# Shaping a minibinder against a META domain-containing protein

The starting design is a 66-residue minibinder that rests its third helix and the preceding loop against a META domain-containing protein from Lichenihabitantaceae. All structures and outcomes here are computed rather than measured, each effect coming from a comparison of predicted interfaces.

Target: MERAAAQIGAKVRKQEEKAPTPSGPVEQQFPFGATWILADLGGKSIGGDAPSFNLDDKLRAVGFGGCNTFSMSLYPIKEQKLAAGSIAMTRKTCGKEIDDTEHTMLVTLHSLPKWHLESNGDLTVSGVGGTLRFKRGL

Starting design: SEKYTKEEFKKLVLEELKKKYPDISDEQLEKARKYLKEGPNFDSYDKEDIKAFLLFLIDRIFGEEQ

Predicted structure:
Amino acid sequence: MERAAAQIGAKVRKQEEKAPTPSGPVEQQFPFGATWILADLGGKSIGGDAPSFNLDDKLRAVGFGGCNTFSMSLYPIKEQKLAAGSIAMTRKTCGKEIDDTEHTMLVTLHSLPKWHLESNGDLTVSGVGGTLRFKRGL
Amino acid sequence: SEKYTKEEFKKLVLEELKKKYPDISDEQLEKARKYLKEGPNFDSYDKEDIKAFLLFLIDRIFGEEQ
């Protein structure tokens, strides 16, 4: 599979050299191993064959964008952010609405987004494309 | 877009880590090697993968208690 995923102008935030400063509120731990199914994008409910991903503890994310299957390195880092490597994905097209949702999700994942585990078990991921809300797959 | 093998990726990540942190300890380097050994397993890697994994390593090595 070629890494022909949408080119993302995601900012890789460069960290200047600094000493660790371990003060502040308790950060959550990313819940590896679960499948996350996109339920909402920017307030719009997602139905049907919804996008999804699974991030394992080897930091490999594998998923479905609504049209294409994809894989990427996805790294939980401090401040509850996600750093992403290049996206490898299939090259199908599935119409404007599905393709736009796929593009927006992947661009957001690649934008150094912030994640948060909600009290109801949902995972939110917020970045340049807005807020992605995922439900845990059962 | 230049592509690297896993061995090339590991070497380049460690070189960049040592370049950014010339005073990095042997213990910190060993921690970095452990993360690289257990890191993502792709057919090939590019510069975006190196940048992303560097951010991860910096966070894990310097953002966690040593």

From the binder's helix, A52, F53 and F56 gather around target Y75, while D49 and D59 hydrogen-bond to the target's backbone on either side. In the binder's loop, P40 and F42 lie against target S73. Each candidate is made from, and compared with, the incumbent: the best design so far.

## The aspartates of helix 3

Q: What does D59Q do to binding?

A: It is predicted to impair binding. Binder D59 rests against target I77 and K78 and hydrogen-bonds to the latter's backbone. Glutamine is longer and uncharged, and with it the binder cannot be placed reliably. D59 stays.

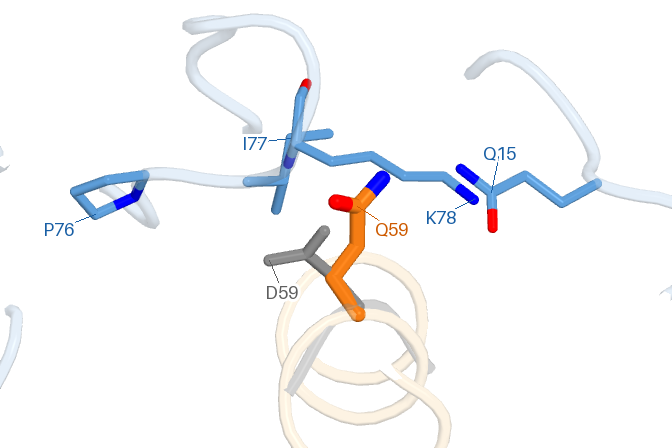
D59Q laid onto the earlier design's pose near target P76, I77 and K78, with the old side chain gray, the new one orange and target residues blue. The close-ups each come from a single predicted structure, whose polar contacts are dashed; the discussion ignores those that don't recur across predictions.

Q: Is D59N expected to bind less well than the incumbent?

A: Yes, weaker binding is predicted, and the change is dropped. Asparagine keeps aspartate's size, yet the contacts with target I77 and K78 again give way to an uncertain placement. Both amides lack the negative charge, which suggests that it matters beside the target's lysine.

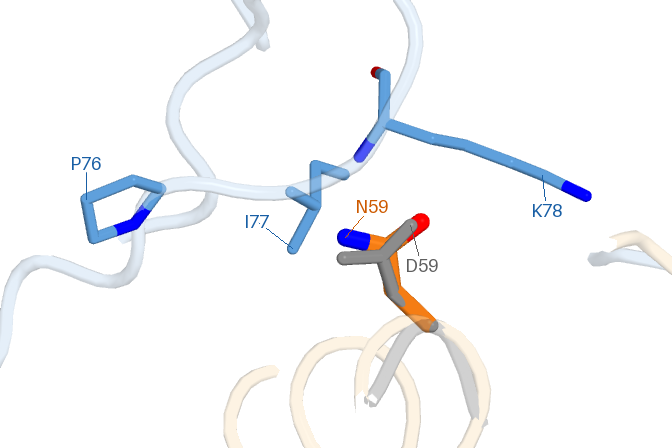
D59N laid onto the earlier design's pose, beside target P76, I77 and K78.

Q: I only have budget for changes that improve predicted binding. Does D49T qualify?

A: It doesn't; predicted binding goes down. Binder D49 forms a salt bridge with target R3 and a hydrogen bond to the backbone of target S86. Threonine is neutral and branched close to the backbone, an awkward shape for a helix, and no dependable binding arrangement emerges. D49 stays.

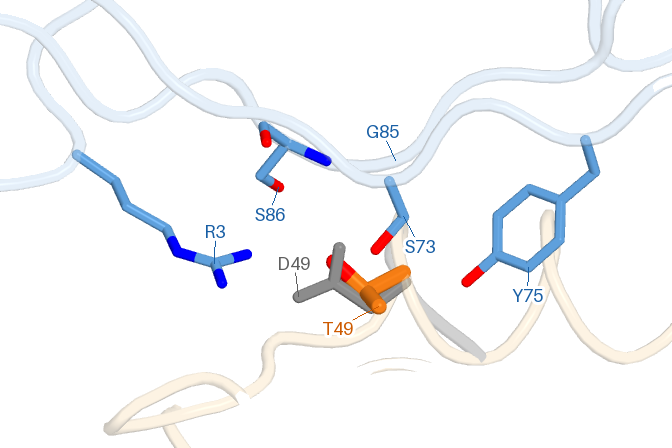
D49T laid onto the earlier design's pose, near target R3, G85 and S86.

Q: Were the binder to carry D49W, how would it fare?

A: Likely worse than the incumbent, which stands. The polar links to target R3 and S86 give way to a doubtful placement. A bulky aromatic side chain is probably a poor substitute for a compact hydrogen-bond acceptor.

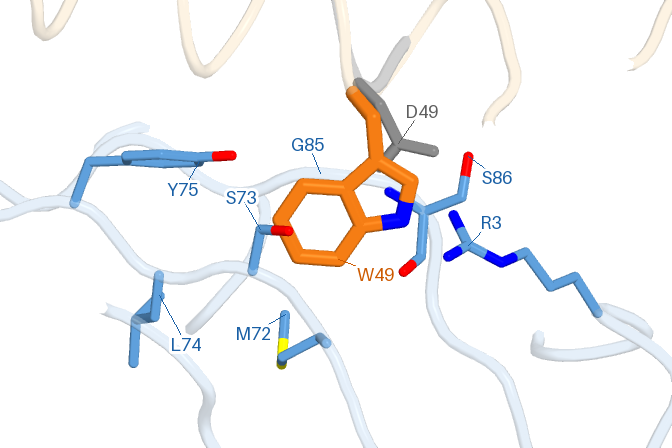
D49W laid onto the earlier design's pose, among target R3, S73, Y75 and S86.

## The aromatic residues of helix 3

Q: Would F62Y make a stronger or a weaker candidate?

A: Neither; its predicted binding seems equivalent. The binder settles differently, but neither ring at position 62 keeps a lasting contact with the target, so the added hydroxyl has no evident partner there. F62 stays.

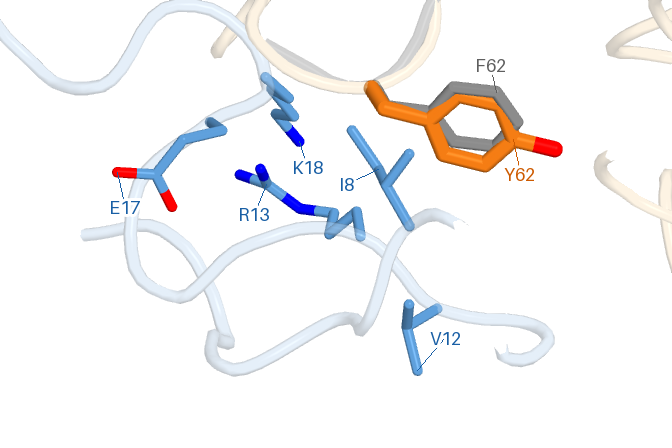
F62Y with the old binder laid onto the new pose, near target V12, R13 and E17.

Q: Is F56Y expected to harm binding?

A: No, it is predicted to be highly beneficial, and this candidate becomes the incumbent. Binder F56 lies against target L59 and Y75. Tyrosine keeps both contacts and also reaches target I77 as the binder repositions. A ring with a polar tip may fit these strands more fully, although no new hydrogen bond appears.

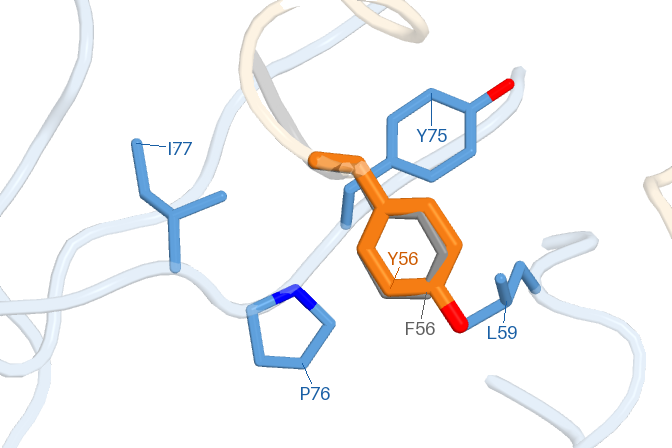
F56Y beside target L59, Y75, P76 and I77.

Q: What does Y56M do to binding?

A: It greatly impairs predicted binding, so Y56 stays. Methionine still touches target Y75 but loses target L59 and I77. The binder moves, and its P40 parts from target S73. A flexible hydrophobic chain apparently cannot replace the broad, rigid ring.

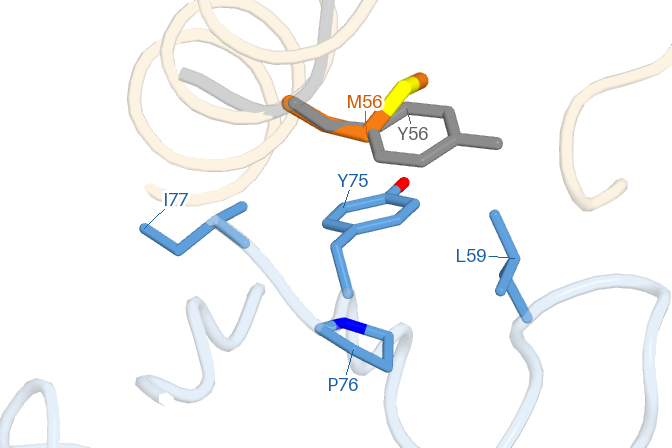
Y56M beside target L59, Y75, P76 and I77.

## Where the loop leads into helix 3

Q: Would the E48S candidate be expected to bind less well than the incumbent?

A: Yes, weaker binding is expected. Binder E48 only grazes target A84, G85, S86 and H110, whereas serine hydrogen-bonds to the backbone of target S86. As the binder shifts, its D49 gains a hydrogen bond to that same residue and its D46 loses one. The rearrangement seems to cost more than the new bonds return, and E48 stays.

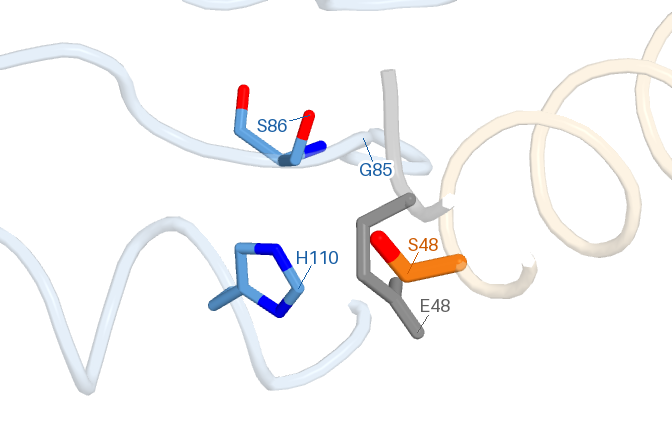
E48S near target G85, S86 and H110.

Q: On a budget reserved for improvements, does N41E qualify?

A: It qualifies; predicted binding goes up, making this the new incumbent. Binder N41, in the loop, only brushes target R60, while E41 makes a backbone hydrogen bond with it. The negative charge may also suit the nearby arginine, though no salt bridge is seen.

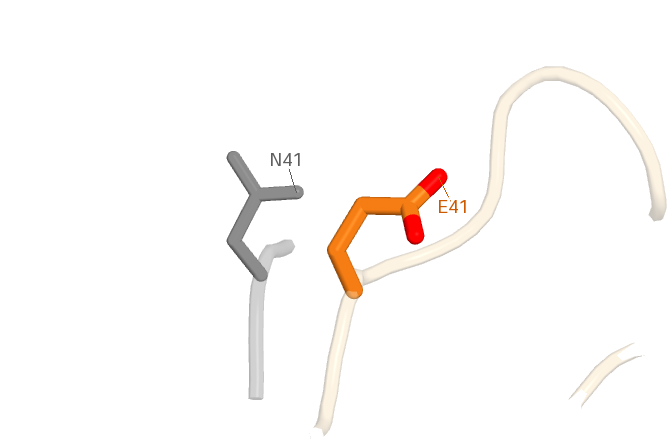
N41E, with no target residue close enough to be drawn.

## The contact face of helix 3

Q: Were the binder to carry D49Y, how would it fare?

A: Likely far worse than the incumbent. Binder D49 hydrogen-bonds to the backbone of target S86, and with tyrosine the complex has no trustworthy arrangement. Threonine, tryptophan and tyrosine all fall short, suggesting that the site wants a small, charged acceptor. D49 stays.

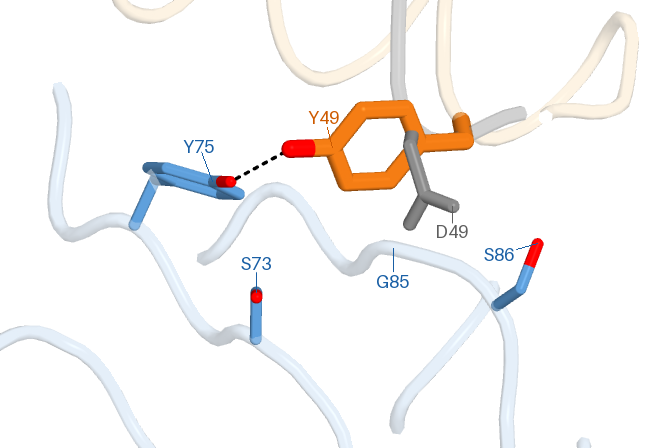
D49Y among target S73, Y75, G85 and S86.

Q: Would L55D make a stronger or a weaker candidate?

A: Much weaker, by prediction, so L55 stays. The binder's leucine leans on target A83, while aspartate holds no lasting contact. Binder A52 also loses target A83, and binder Y56 loses target I77. A short, charged side chain here appears to loosen the neighbouring hydrophobic packing.

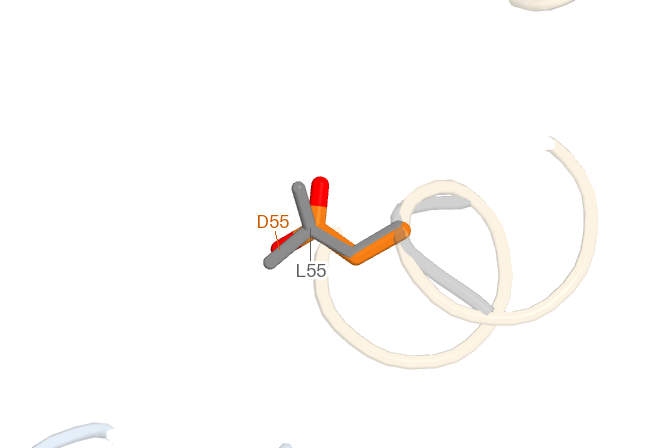
L55D with the old binder laid onto the new pose and no target residue close enough to be drawn.

Q: Is A52E expected to harm binding?

A: Yes, it is predicted to be very harmful. Binder A52 nestles against target Y75, A83 and A84, and with glutamate no convincing placement is found. A space that suits a methyl group probably has neither room nor a partner for a carboxylate. A52 stays.

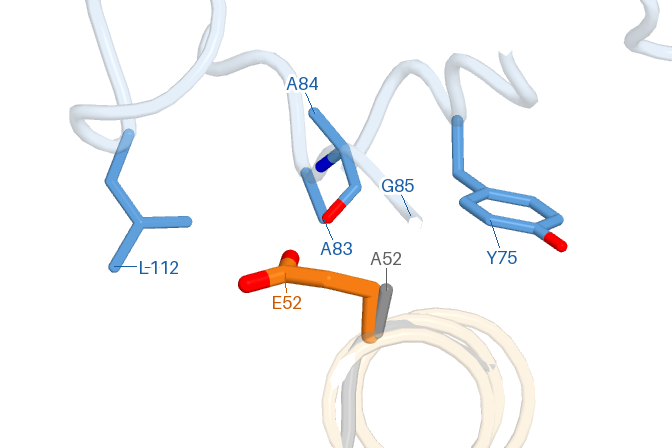
A52E laid onto the earlier design's pose, among target Y75, A83 and A84.

## The loop against the target's strands

Q: What does P40S do to binding?

A: It sharply impairs modelled binding, so P40 stays. The binder's proline fits against target L59, R60, S73 and Y75. Serine merely skims target K58 and R60, and the binder shifts. Proline's ring likely supplies both a nonpolar surface and a stiffer loop.

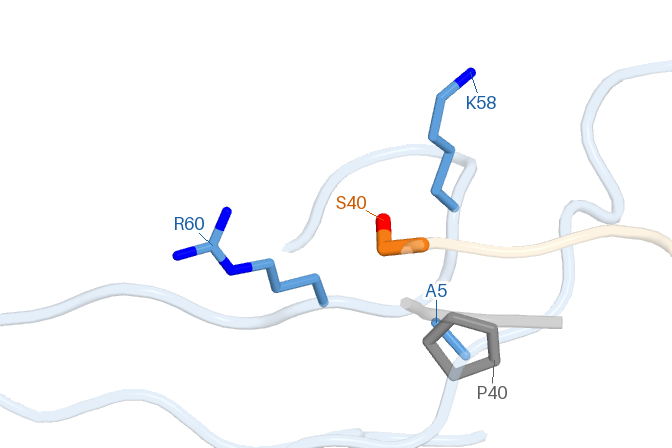
P40S with the old binder laid onto the new pose, near target A5, K58 and R60.

Q: Is F42Q expected to bind less well than the incumbent?

A: No, better binding is predicted, and this candidate takes over as incumbent. Binder F42 lies against target R60, M72 and S73. Glutamine gives up the methionine contact but stays against the arginine, and hydrogen-bonds to both it and the serine. This polar patch seems to reward hydrogen bonding over aromatic bulk.

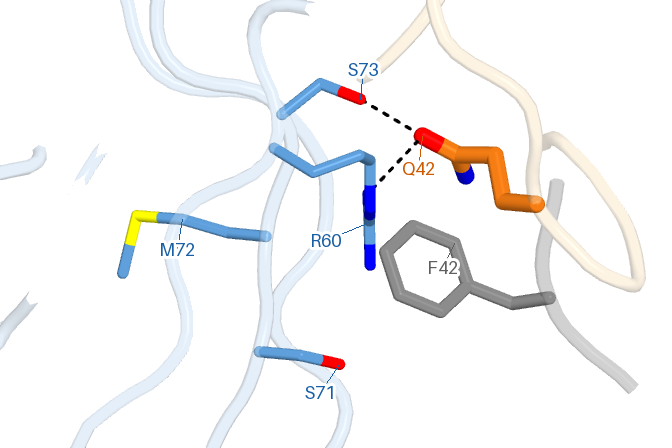
F42Q beside target R60, S71, M72 and S73.

Q: If I can only afford changes that improve predicted binding, does G39I qualify?

A: It doesn't; predicted binding is flat. The binder's placement alters, but neither glycine nor isoleucine at this loop position engages the target consistently, so the added hydrophobic surface seems to go unused. G39 stays.

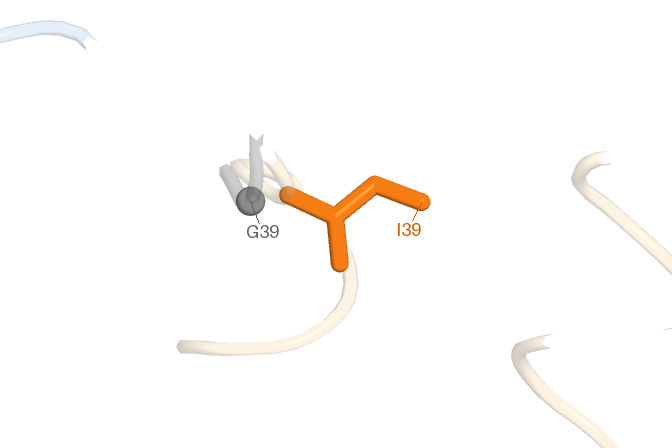
G39I with the old binder laid onto the new pose and no target residue close enough to be drawn.

## The two ends of the interface

Q: Were the binder to carry D59E, how would it fare?

A: Likely on par with the incumbent, which stands. Although the binder moves, glutamate preserves aspartate's contacts with target I77 and K78, including the hydrogen bond to the backbone. Set beside the two amides, this suggests that charge matters more than length at binder position 59.

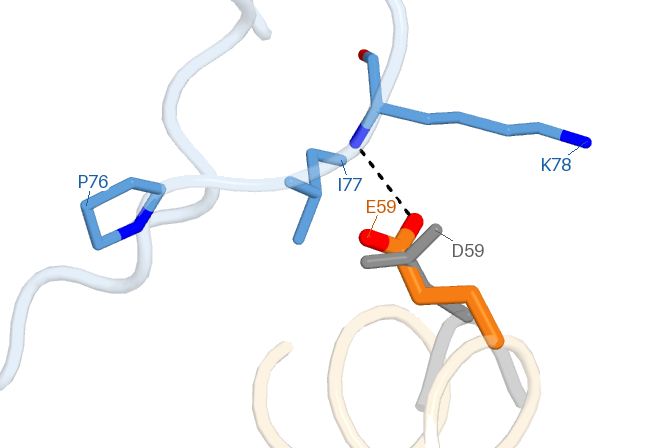
D59E beside target P76, I77 and K78.

Q: Would Q42N make a stronger or a weaker candidate?

A: Far weaker, the prediction suggests. Asparagine still hydrogen-bonds to target R60 and S73 but no longer lies against the arginine, and binder P40 loses target L59. Glutamine's extra methylene may let the loop make these bonds without sacrificing its packing. Q42 stays.

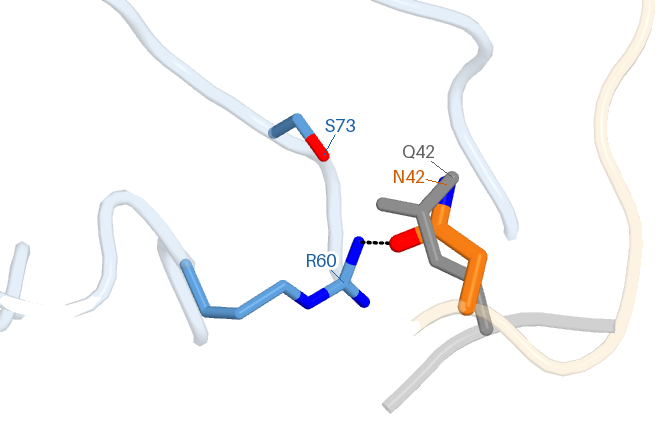
Q42N beside target R60 and S73.

Q: Is P40N expected to harm binding?

A: Yes, harm is predicted, and P40 stays. Asparagine hydrogen-bonds to target S73 and Y75 and rests against the serine, while binder L55 gains contact with target A83. These gains apparently do not repay the loss of proline's close fit against target L59, R60 and Y75.

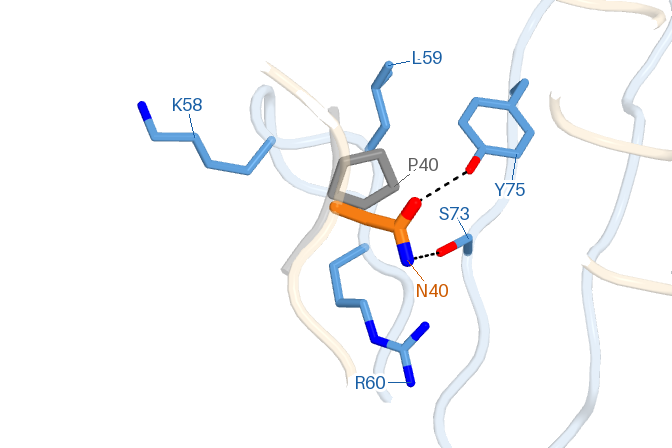
P40N among target L59, R60, S73 and Y75.

## The interface as a whole

The best design carries F56Y, N41E and F42Q. It is predicted to bind far better than the starting design, and its interface is modelled with confidence.

Final design: SEKYTKEEFKKLVLEELKKKYPDISDEQLEKARKYLKEGPEQDSYDKEDIKAFLLYLIDRIFGEEQ

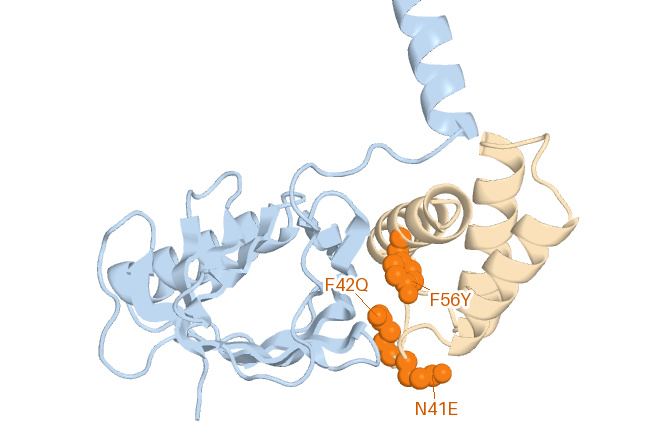
The whole final complex, with the target pale blue, the binder pale orange and the side chains changed by N41E, F42Q and F56Y as orange spheres.

The predictions favor a binder that surrounds target Y75 with close-fitting, mostly nonpolar side chains. That means proline at binder position 40, a small alanine at 52 and tyrosine at 56, which spans target L59, Y75 and I77. Binder L55 appears to support this patch, and binder F53 belongs to it, though no change tests its role.

Around that core, they favor well-placed polar groups on the binder: aspartate at 49 for the backbone of target S86, either acid at 59 for the backbone of target K78, glutamine at 42 for target R60 and S73, and glutamate at 41. Binder D46 and E48 also meet target S86, with glutamate preferred to serine at 48.

They disfavor acids at binder positions 52 and 55, neutral amides at 59, threonine or large rings at 49, methionine at 56, and shortening glutamine at 42. Added hydrogen bonds are no guarantee of a gain, as binder positions 40 and 48 show, and the changes at 39 and 62, away from the contact surface, offer no predicted benefit.